Interviewer: The target is an LRAT domain-containing protein from Alteromonadaceae, possibly a single domain of it: MKYAAAVDGHSANVEHYPGESAVRVEPLDGAIVCCGIYGVFEHTGIWVDNHIVELHGSGLVKAVSPQRFLAQRSGEQIYVLCDKNLQPLIADQTHSRAIARIFNYIEYDPWQNNCHRFTFQCVTGYSNRVSSFYDFNLALSRFFACRLFWQPAQITA

The starting design is a 64-residue minibinder: MTKQEAYNEFSDVQIELLNSPVKTHSLHKKLSDAAAKLGAFGMDPMEVWLELKKDPDFRRAVKQ

Computed backbone of the complex, before any changes:
């Protein structure tokens, strides 16, 4: 019931979409990150130990460097999902769920098993279908019960 | 709604999005809605986007 009731009354509560703020935020382990694809889509993942755990289009769950996460994508900026105080939104078990899934194979499907569903499952433990970046933000704003702020990442190489 | 209509709606949203200086909340919602209509016909929005990139009419509609 978590989506149906909330969707009826609300749209996504995003105060800063990627690109709307210039204030950089350092990612912490378990932080939720994204980058752009072709200027029209977003790719999401989980920040762990200066890497990003992601479901790649090949179906392989990988831990990749920030540079690799951006490679061959139109975005040159990684964004970190934050609360109104510009602190990364981190649920207790996100880190451990992400690590546990590295090198797992999940057959990639844009509707059933995409990067957003993978990321949402790491954060929440729920395996709900998440079909778009819009749906991803809606679901997470409800899970964290707050407005969302996508801030450019401060990455110390 | 027909498959062609879903395709055309998605194309129109992509044109609006690429011609906009910012991806607003409204544009994110329009993209999500249009993509979902493609999904009803088993179409992958990423694959449709890659096809649209090659379409001369689409390319002319996107501002330079």
């Amino acid at each position: 019931m978590k989506y149906a009731a909330a969707v009826d009354g609300h749209s996504a509560n995003v105060e800063h979409y990627p690109g709307e703020s210039a204030v950089r935020v350092e990612p912490l382990d378990g932080a939720i990150v994204c980058c752009g694809i072709y200027g029209v889509f977003e790719h999401t993942g989980i920040w762990v130990d200066n890497h990003i755990v992601e479901l790649h289009g090949s179906g392989l769950v990988k831990a990749v460097s920030p540079q690799r996460f951006l490679a061959q994508r139109s975005g040159e900026q990684i964004y970190v999902l934050c609360d109104k105080n510009l602190q990364p939104l981190i649920a207790d078990q996100t880190h451990s769920r992400a690590i546990a899934r590295i090198f797992n194979y999940i057959e990639y499907d844009p509707w059933q098993n995409n990067c957003h569903r993978f990321t949402f499952q790491c954060v929440t433990g729920y395996s709900n279908r998440v079909s778009s970046f819009y749906d991803f933000n809606l679901a997470l704003s409800r899970f964290f019960a707050c407005r969302l702020f996508w801030q450019p990442a401060q990455i110390t190489a | 709604m027909t498959k062609q209509e879903a395709y055309n709606e998605f194309s129109d949203v992509q044109i609006e999005l690429l011609n906009s200086p910012v991806k607003t909340h409204s544009l994110h919602k329009k993209l999500s809605d249009a993509a979902a209509k493609l999904g009803a016909f088993g179409m992958d929005p990423m694959e449709v986007w890659l096809e649209l990139k090659k379409d001369p009419d689409f390319r002319r509609a996107v501002k330079q």

Where do the two meet?

Designer: The binder's three helices face a site built around the target's stretch from Ile37 to Glu42, which includes Tyr38, Val40 and Phe41. The target also offers Tyr17, Pro110, Trp111 and Ser132 in loops, and Phe133 and Tyr134 in a helix. All the structures and binding changes here come from computational prediction, not from measurement.

Interviewer: What does Lys53→Arg do, in the binder's third helix?

Designer: Lys53 has no consistent contact with the target. The change is expected to help, so this design becomes the parent sequence, the one that later changes build on and are compared with. Arg53 rests against the target's Tyr38, probably because its flat guanidinium group suits an aromatic ring. The binder's His25 also picks up the target's His10 and Ser11.

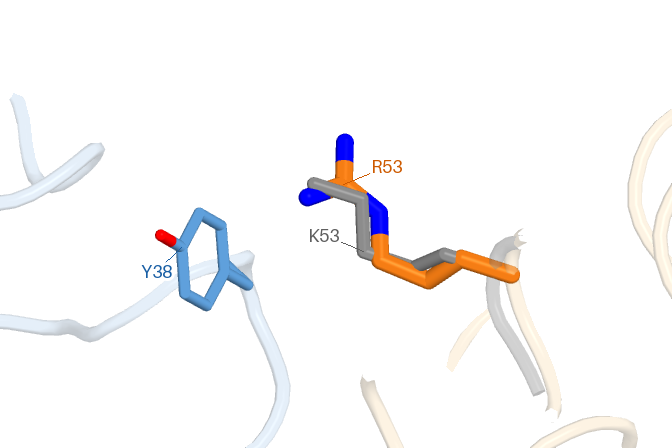
Lys53→Arg is shown with the old side chain in gray, the new one in orange and the target's Tyr38 in blue. In every panel, a dashed line is a polar contact in that particular model; the text goes by what most predictions agree on, which may be fewer bonds.

Interviewer: In the second helix, Ser32 hydrogen-bonds to the target's Ser132 and touches Tyr134. How does Ser32→Leu fare?

Designer: It is predicted to be strongly deleterious. The binder can no longer be placed reliably, so its new contacts are unknown. Leucine has no hydroxyl for that hydrogen bond, and it may also be too bulky.

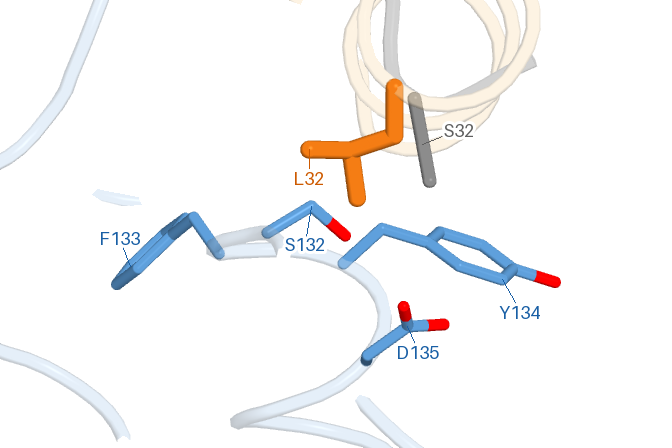
Ser32→Leu is overlaid on the parent's pose beside the target's Ser132, Phe133, Tyr134 and Asp135.

Interviewer: And His28→Asn, one helical turn away?

Designer: His28 lies against the target's Tyr17 and Phe133. Asparagine is expected to hurt badly, and no trustworthy bound arrangement emerges. A short amide probably cannot stand in for a ring among those aromatic neighbors.

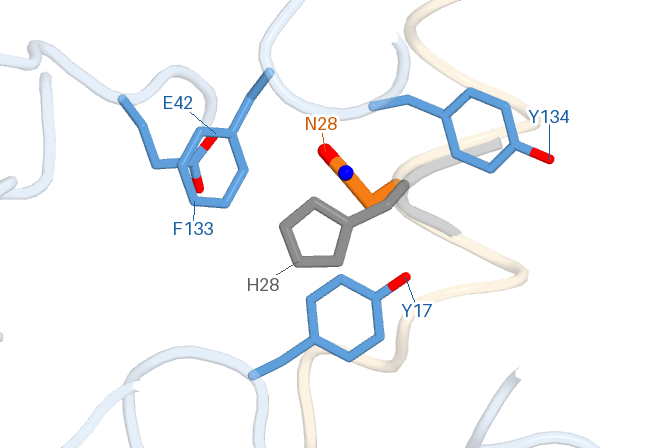
His28→Asn is overlaid on the parent's pose near the target's Tyr17, Glu42, Phe133 and Tyr134.

Interviewer: Thr24, in a binder loop, touches the target's Gly9. What about Thr24→Leu?

Designer: That is also predicted to be highly deleterious, leaving the binder's position uncertain. One glycine contact hardly explains so large an effect, though the loop may need a small or polar residue to hold its shape.

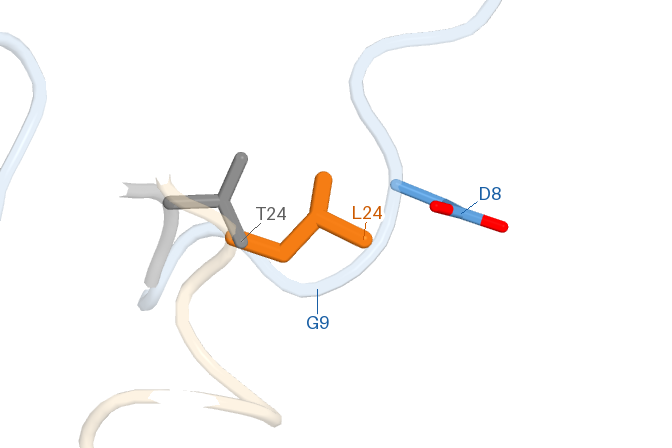
Thr24→Leu appears with the target's Asp8 and Gly9.

Interviewer: What happens with Asp44→Ile, in the loop before the third helix?

Designer: Asp44 sits against the target's Pro110. The change is expected to hurt severely, and the modelled complex is too uncertain to read. Aspartate often caps the start of a helix, which isoleucine cannot do, so the cost may lie in the binder's own structure.

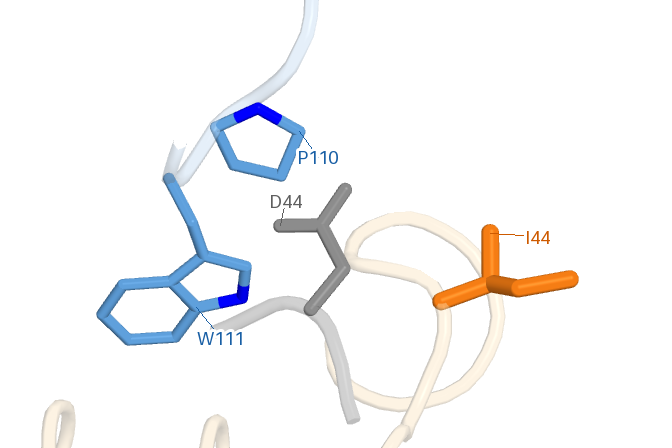
Asp44→Ile is overlaid on the parent's pose by the target's Pro110 and Trp111.

Interviewer: Trp49, in the third helix, covers the target's Tyr38, Val40 and Phe41. How does Trp49→Phe compare?

Designer: It is predicted to be beneficial and joins Arg53 in the parent sequence. Phe49 keeps the same partners, so the smaller ring may simply fit them more comfortably. Nearby, the target's Val40 gains contact with the binder's Lys23 and loses it with Leu31.

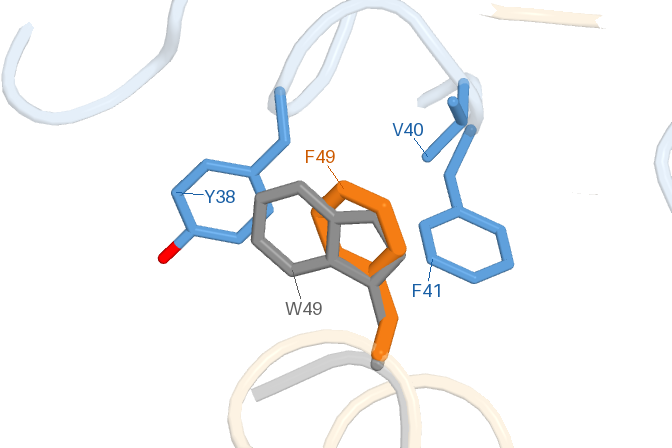
Trp49→Phe is shown with the target's Tyr38, Val40 and Phe41.

Interviewer: Leu31, in the second helix, still touches the target's Phe41. What does Leu31→Gln do?

Designer: This change is expected to help a great deal, and it is carried forward. Gln31 stays against Phe41 and adds a hydrogen bond to the backbone of the target's Val40. Even a hydrophobic patch has polar backbone groups, and satisfying one is the likely benefit. Around it, the binder's Phe10 reaches Phe41, its Lys23 shifts its packing from Val40 to the target's Glu42, and its Gln14 loses touch with Val40.

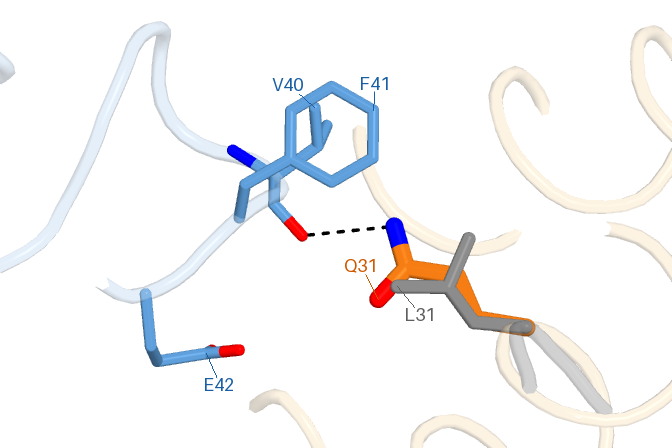
Leu31→Gln appears beside the target's Val40, Phe41 and Glu42.

Interviewer: What about Gly39→Phe, further along the binder's second helix?

Designer: The glycine only grazes the target's Trp111. Phenylalanine is predicted to be neutral, so the parent sequence stays as it is. The new ring meets the target's Pro110 and Trp111, but the binder's Pro45 loses Trp111, so the gain and loss may cancel.

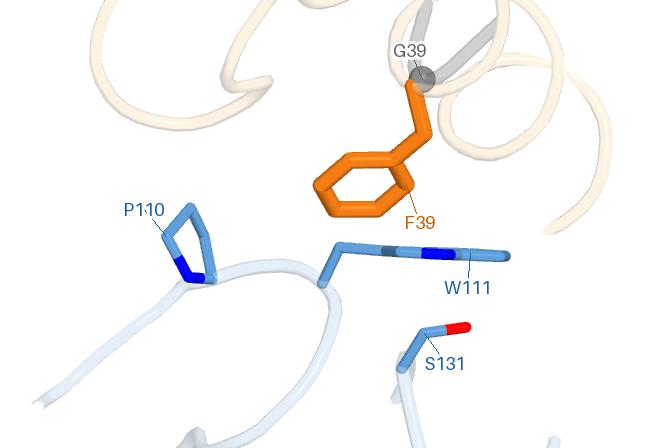
Gly39→Phe is shown near the target's Pro110, Trp111 and Ser131.

Interviewer: Val22, in the binder's first loop, brushes the target's Glu20. Does Val22→Tyr matter?

Designer: It is expected neither to help nor to hurt, and valine stays. Tyrosine makes the same marginal contact, suggesting that its extra bulk finds little to engage.

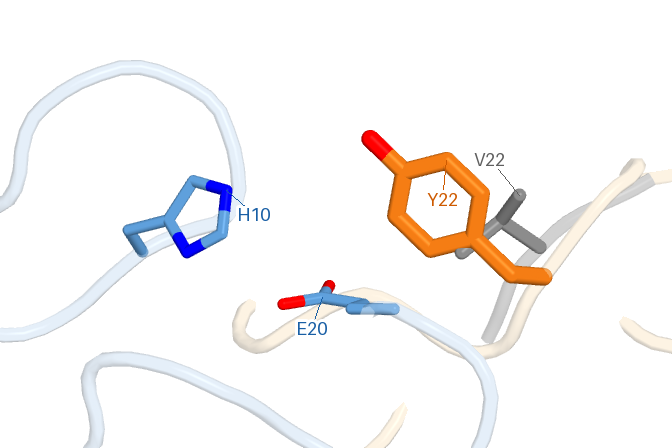
Val22→Tyr appears with the target's His10 and Glu20.

Interviewer: And Ala36→Leu, in the second helix?

Designer: Ala36 is just within reach of the target's Trp111. The change is predicted to be neutral and is not kept. Leucine still only skims that ring, so it probably buries little additional surface.

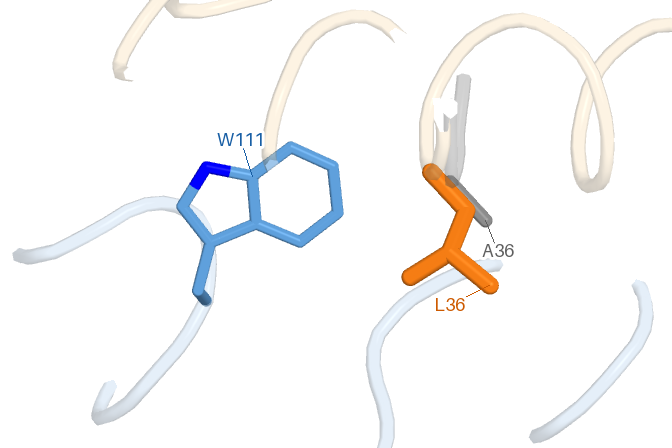
Ala36→Leu is shown beside the target's Trp111.

Interviewer: Back at the binder's His28, against the target's Tyr17 and Phe133, what does His28→Glu do?

Designer: Glutamate is expected to hurt. It keeps Tyr17, loses Phe133 and brings a negative charge close to the target's Glu42. Elsewhere, the binder's Leu18 and Lys23 gain the target's Gly39 and Val40, respectively. Repulsion may contribute, but uncharged asparagine also fares poorly, so losing the ring is the likelier common cause.

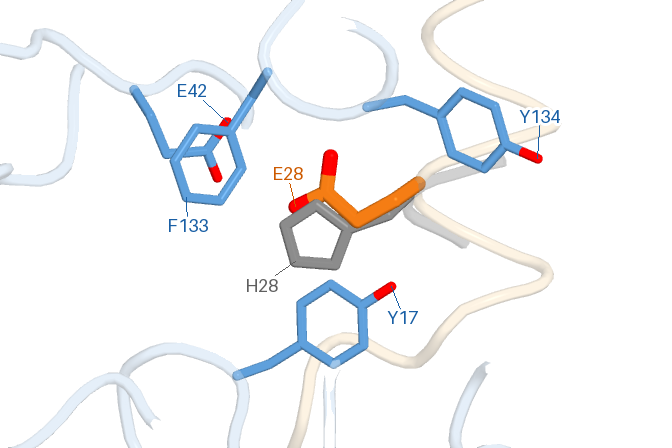
His28→Glu appears among the target's Tyr17, Glu42, Phe133 and Tyr134.

Interviewer: In the first helix, Leu18 leans on the target's Val40. How does the design with Leu18→Phe fare?

Designer: The change is predicted to be deleterious. Phe18 still touches Val40, and the binder's His25 even gains a hydrogen bond to the target's Ser11, so the contacts don't explain the result.

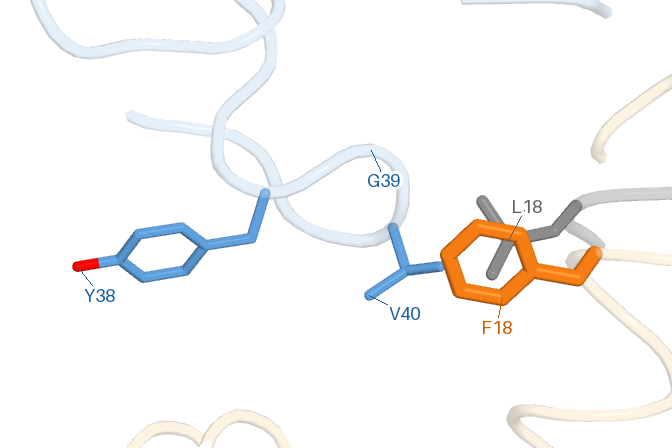
Leu18→Phe is shown with the target's Tyr38, Gly39 and Val40.

Interviewer: What about Ser26→Glu, early in the second helix?

Designer: Ser26 makes no lasting contact with the target. Its replacement is predicted to be neutral, and serine remains. Glutamate finds no partner either, presumably because the position lies outside the interface.

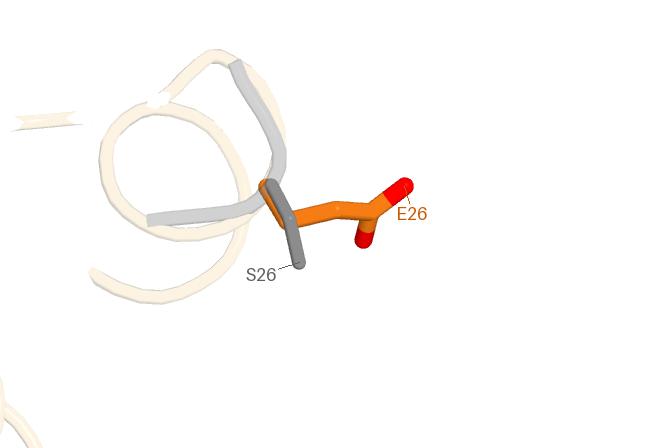
Ser26→Glu is shown with no target residue near enough to draw.

Interviewer: Lys29, in the same helix, lies against the target's Tyr134. What does Lys29→Ile do?

Designer: Isoleucine is expected to hurt, although it still touches Tyr134. The contacts give no clear reason, but lysine's long, flexible chain may follow the ring better than a short, branched one.

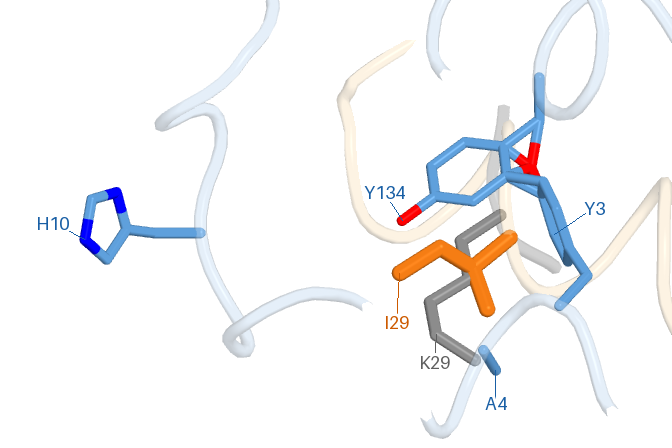
Lys29→Ile appears with the target's Tyr3, Ala4, His10 and Tyr134.

Interviewer: And Met46→Tyr, in the third helix?

Designer: Met46 nestles among the target's Ile37, Tyr38 and Phe41. This change is predicted to be neutral, so the parent sequence keeps methionine. Tyrosine holds on to Phe41 and exchanges Ile37 and Tyr38 for the target's Pro110, apparently an even trade.

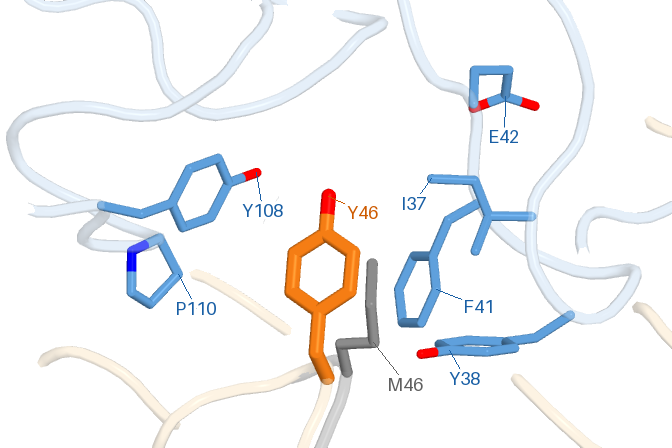
Met46→Tyr is shown with target residues including Ile37, Tyr38, Phe41 and Pro110.

Interviewer: Leu17, in the first helix, touches the target's Val40. How does Leu17→Ile compare?

Designer: It is predicted to be beneficial and enters the parent sequence. Ile17 stays on Val40, while the neighboring Leu18 gains the target's Gly39. Branching closer to the backbone may adjust how this end of the helix settles.

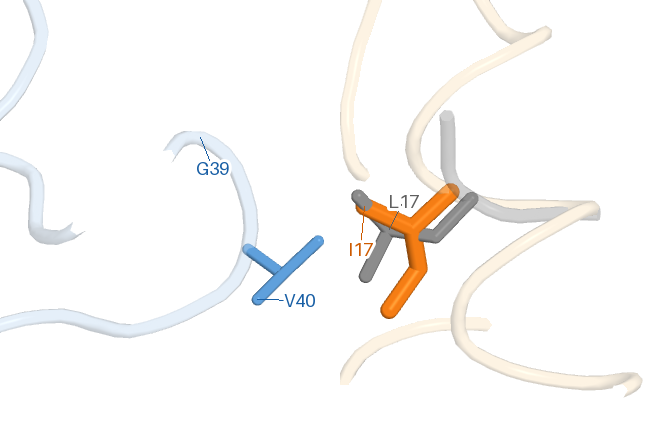
Leu17→Ile appears beside the target's Gly39 and Val40.

Interviewer: Which design comes out best overall?

Designer: The one combining Leu17→Ile, Leu31→Gln, Trp49→Phe and Lys53→Arg. Together they are expected to help greatly relative to the start, and the interface is modelled with confidence. Its sequence is: MTKQEAYNEFSDVQIEILNSPVKTHSLHKKQSDAAAKLGAFGMDPMEVFLELRKDPDFRRAVKQ

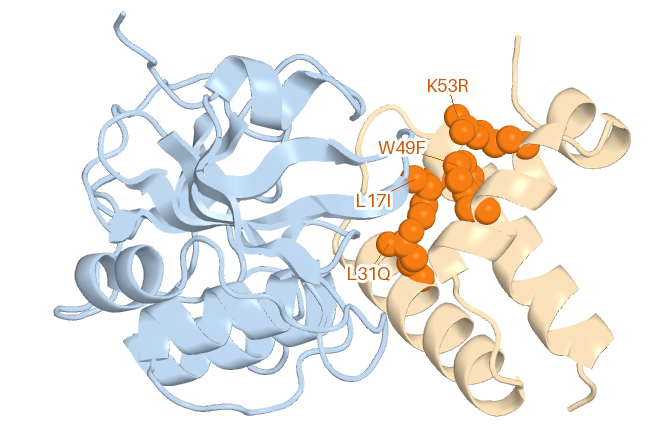
The whole final complex is shown with the target in pale blue, the binder in pale orange and the side chains that differ from the start as orange spheres.

Interviewer: So what does this target want from a binder?

Designer: The predictions favor hydrophobic cover over the target's Tyr38, Val40 and Phe41, supplied by the binder's Phe10, Ile17, Leu18, Pro45, Met46, Phe49 and Leu50. Shape seems to matter more than bulk: isoleucine over leucine at 17, leucine over phenylalanine at 18, and phenylalanine over tryptophan at 49. They also favor hydrogen bonds to the backbone of the target's Val40, from Gln31 alongside Lys23, which forms a salt bridge with the target's Glu42 too. Arginine is preferred to lysine at 53, though its Tyr38 contact does not persist in the final model.

Facing the target's Tyr17, Ser132, Phe133 and Tyr134, the binder keeps His25 and does best with a histidine ring at 28, a long lysine at 29 and a small, hydrogen-bonding serine at 32. The predictions argue most strongly against leucine at 24 or 32, isoleucine at 44 and asparagine at 28, and they also disfavor glutamate at 28 and isoleucine at 29. The larger side chains at binder positions 22, 26, 36, 39 and 46 are tolerated but bring no predicted gain.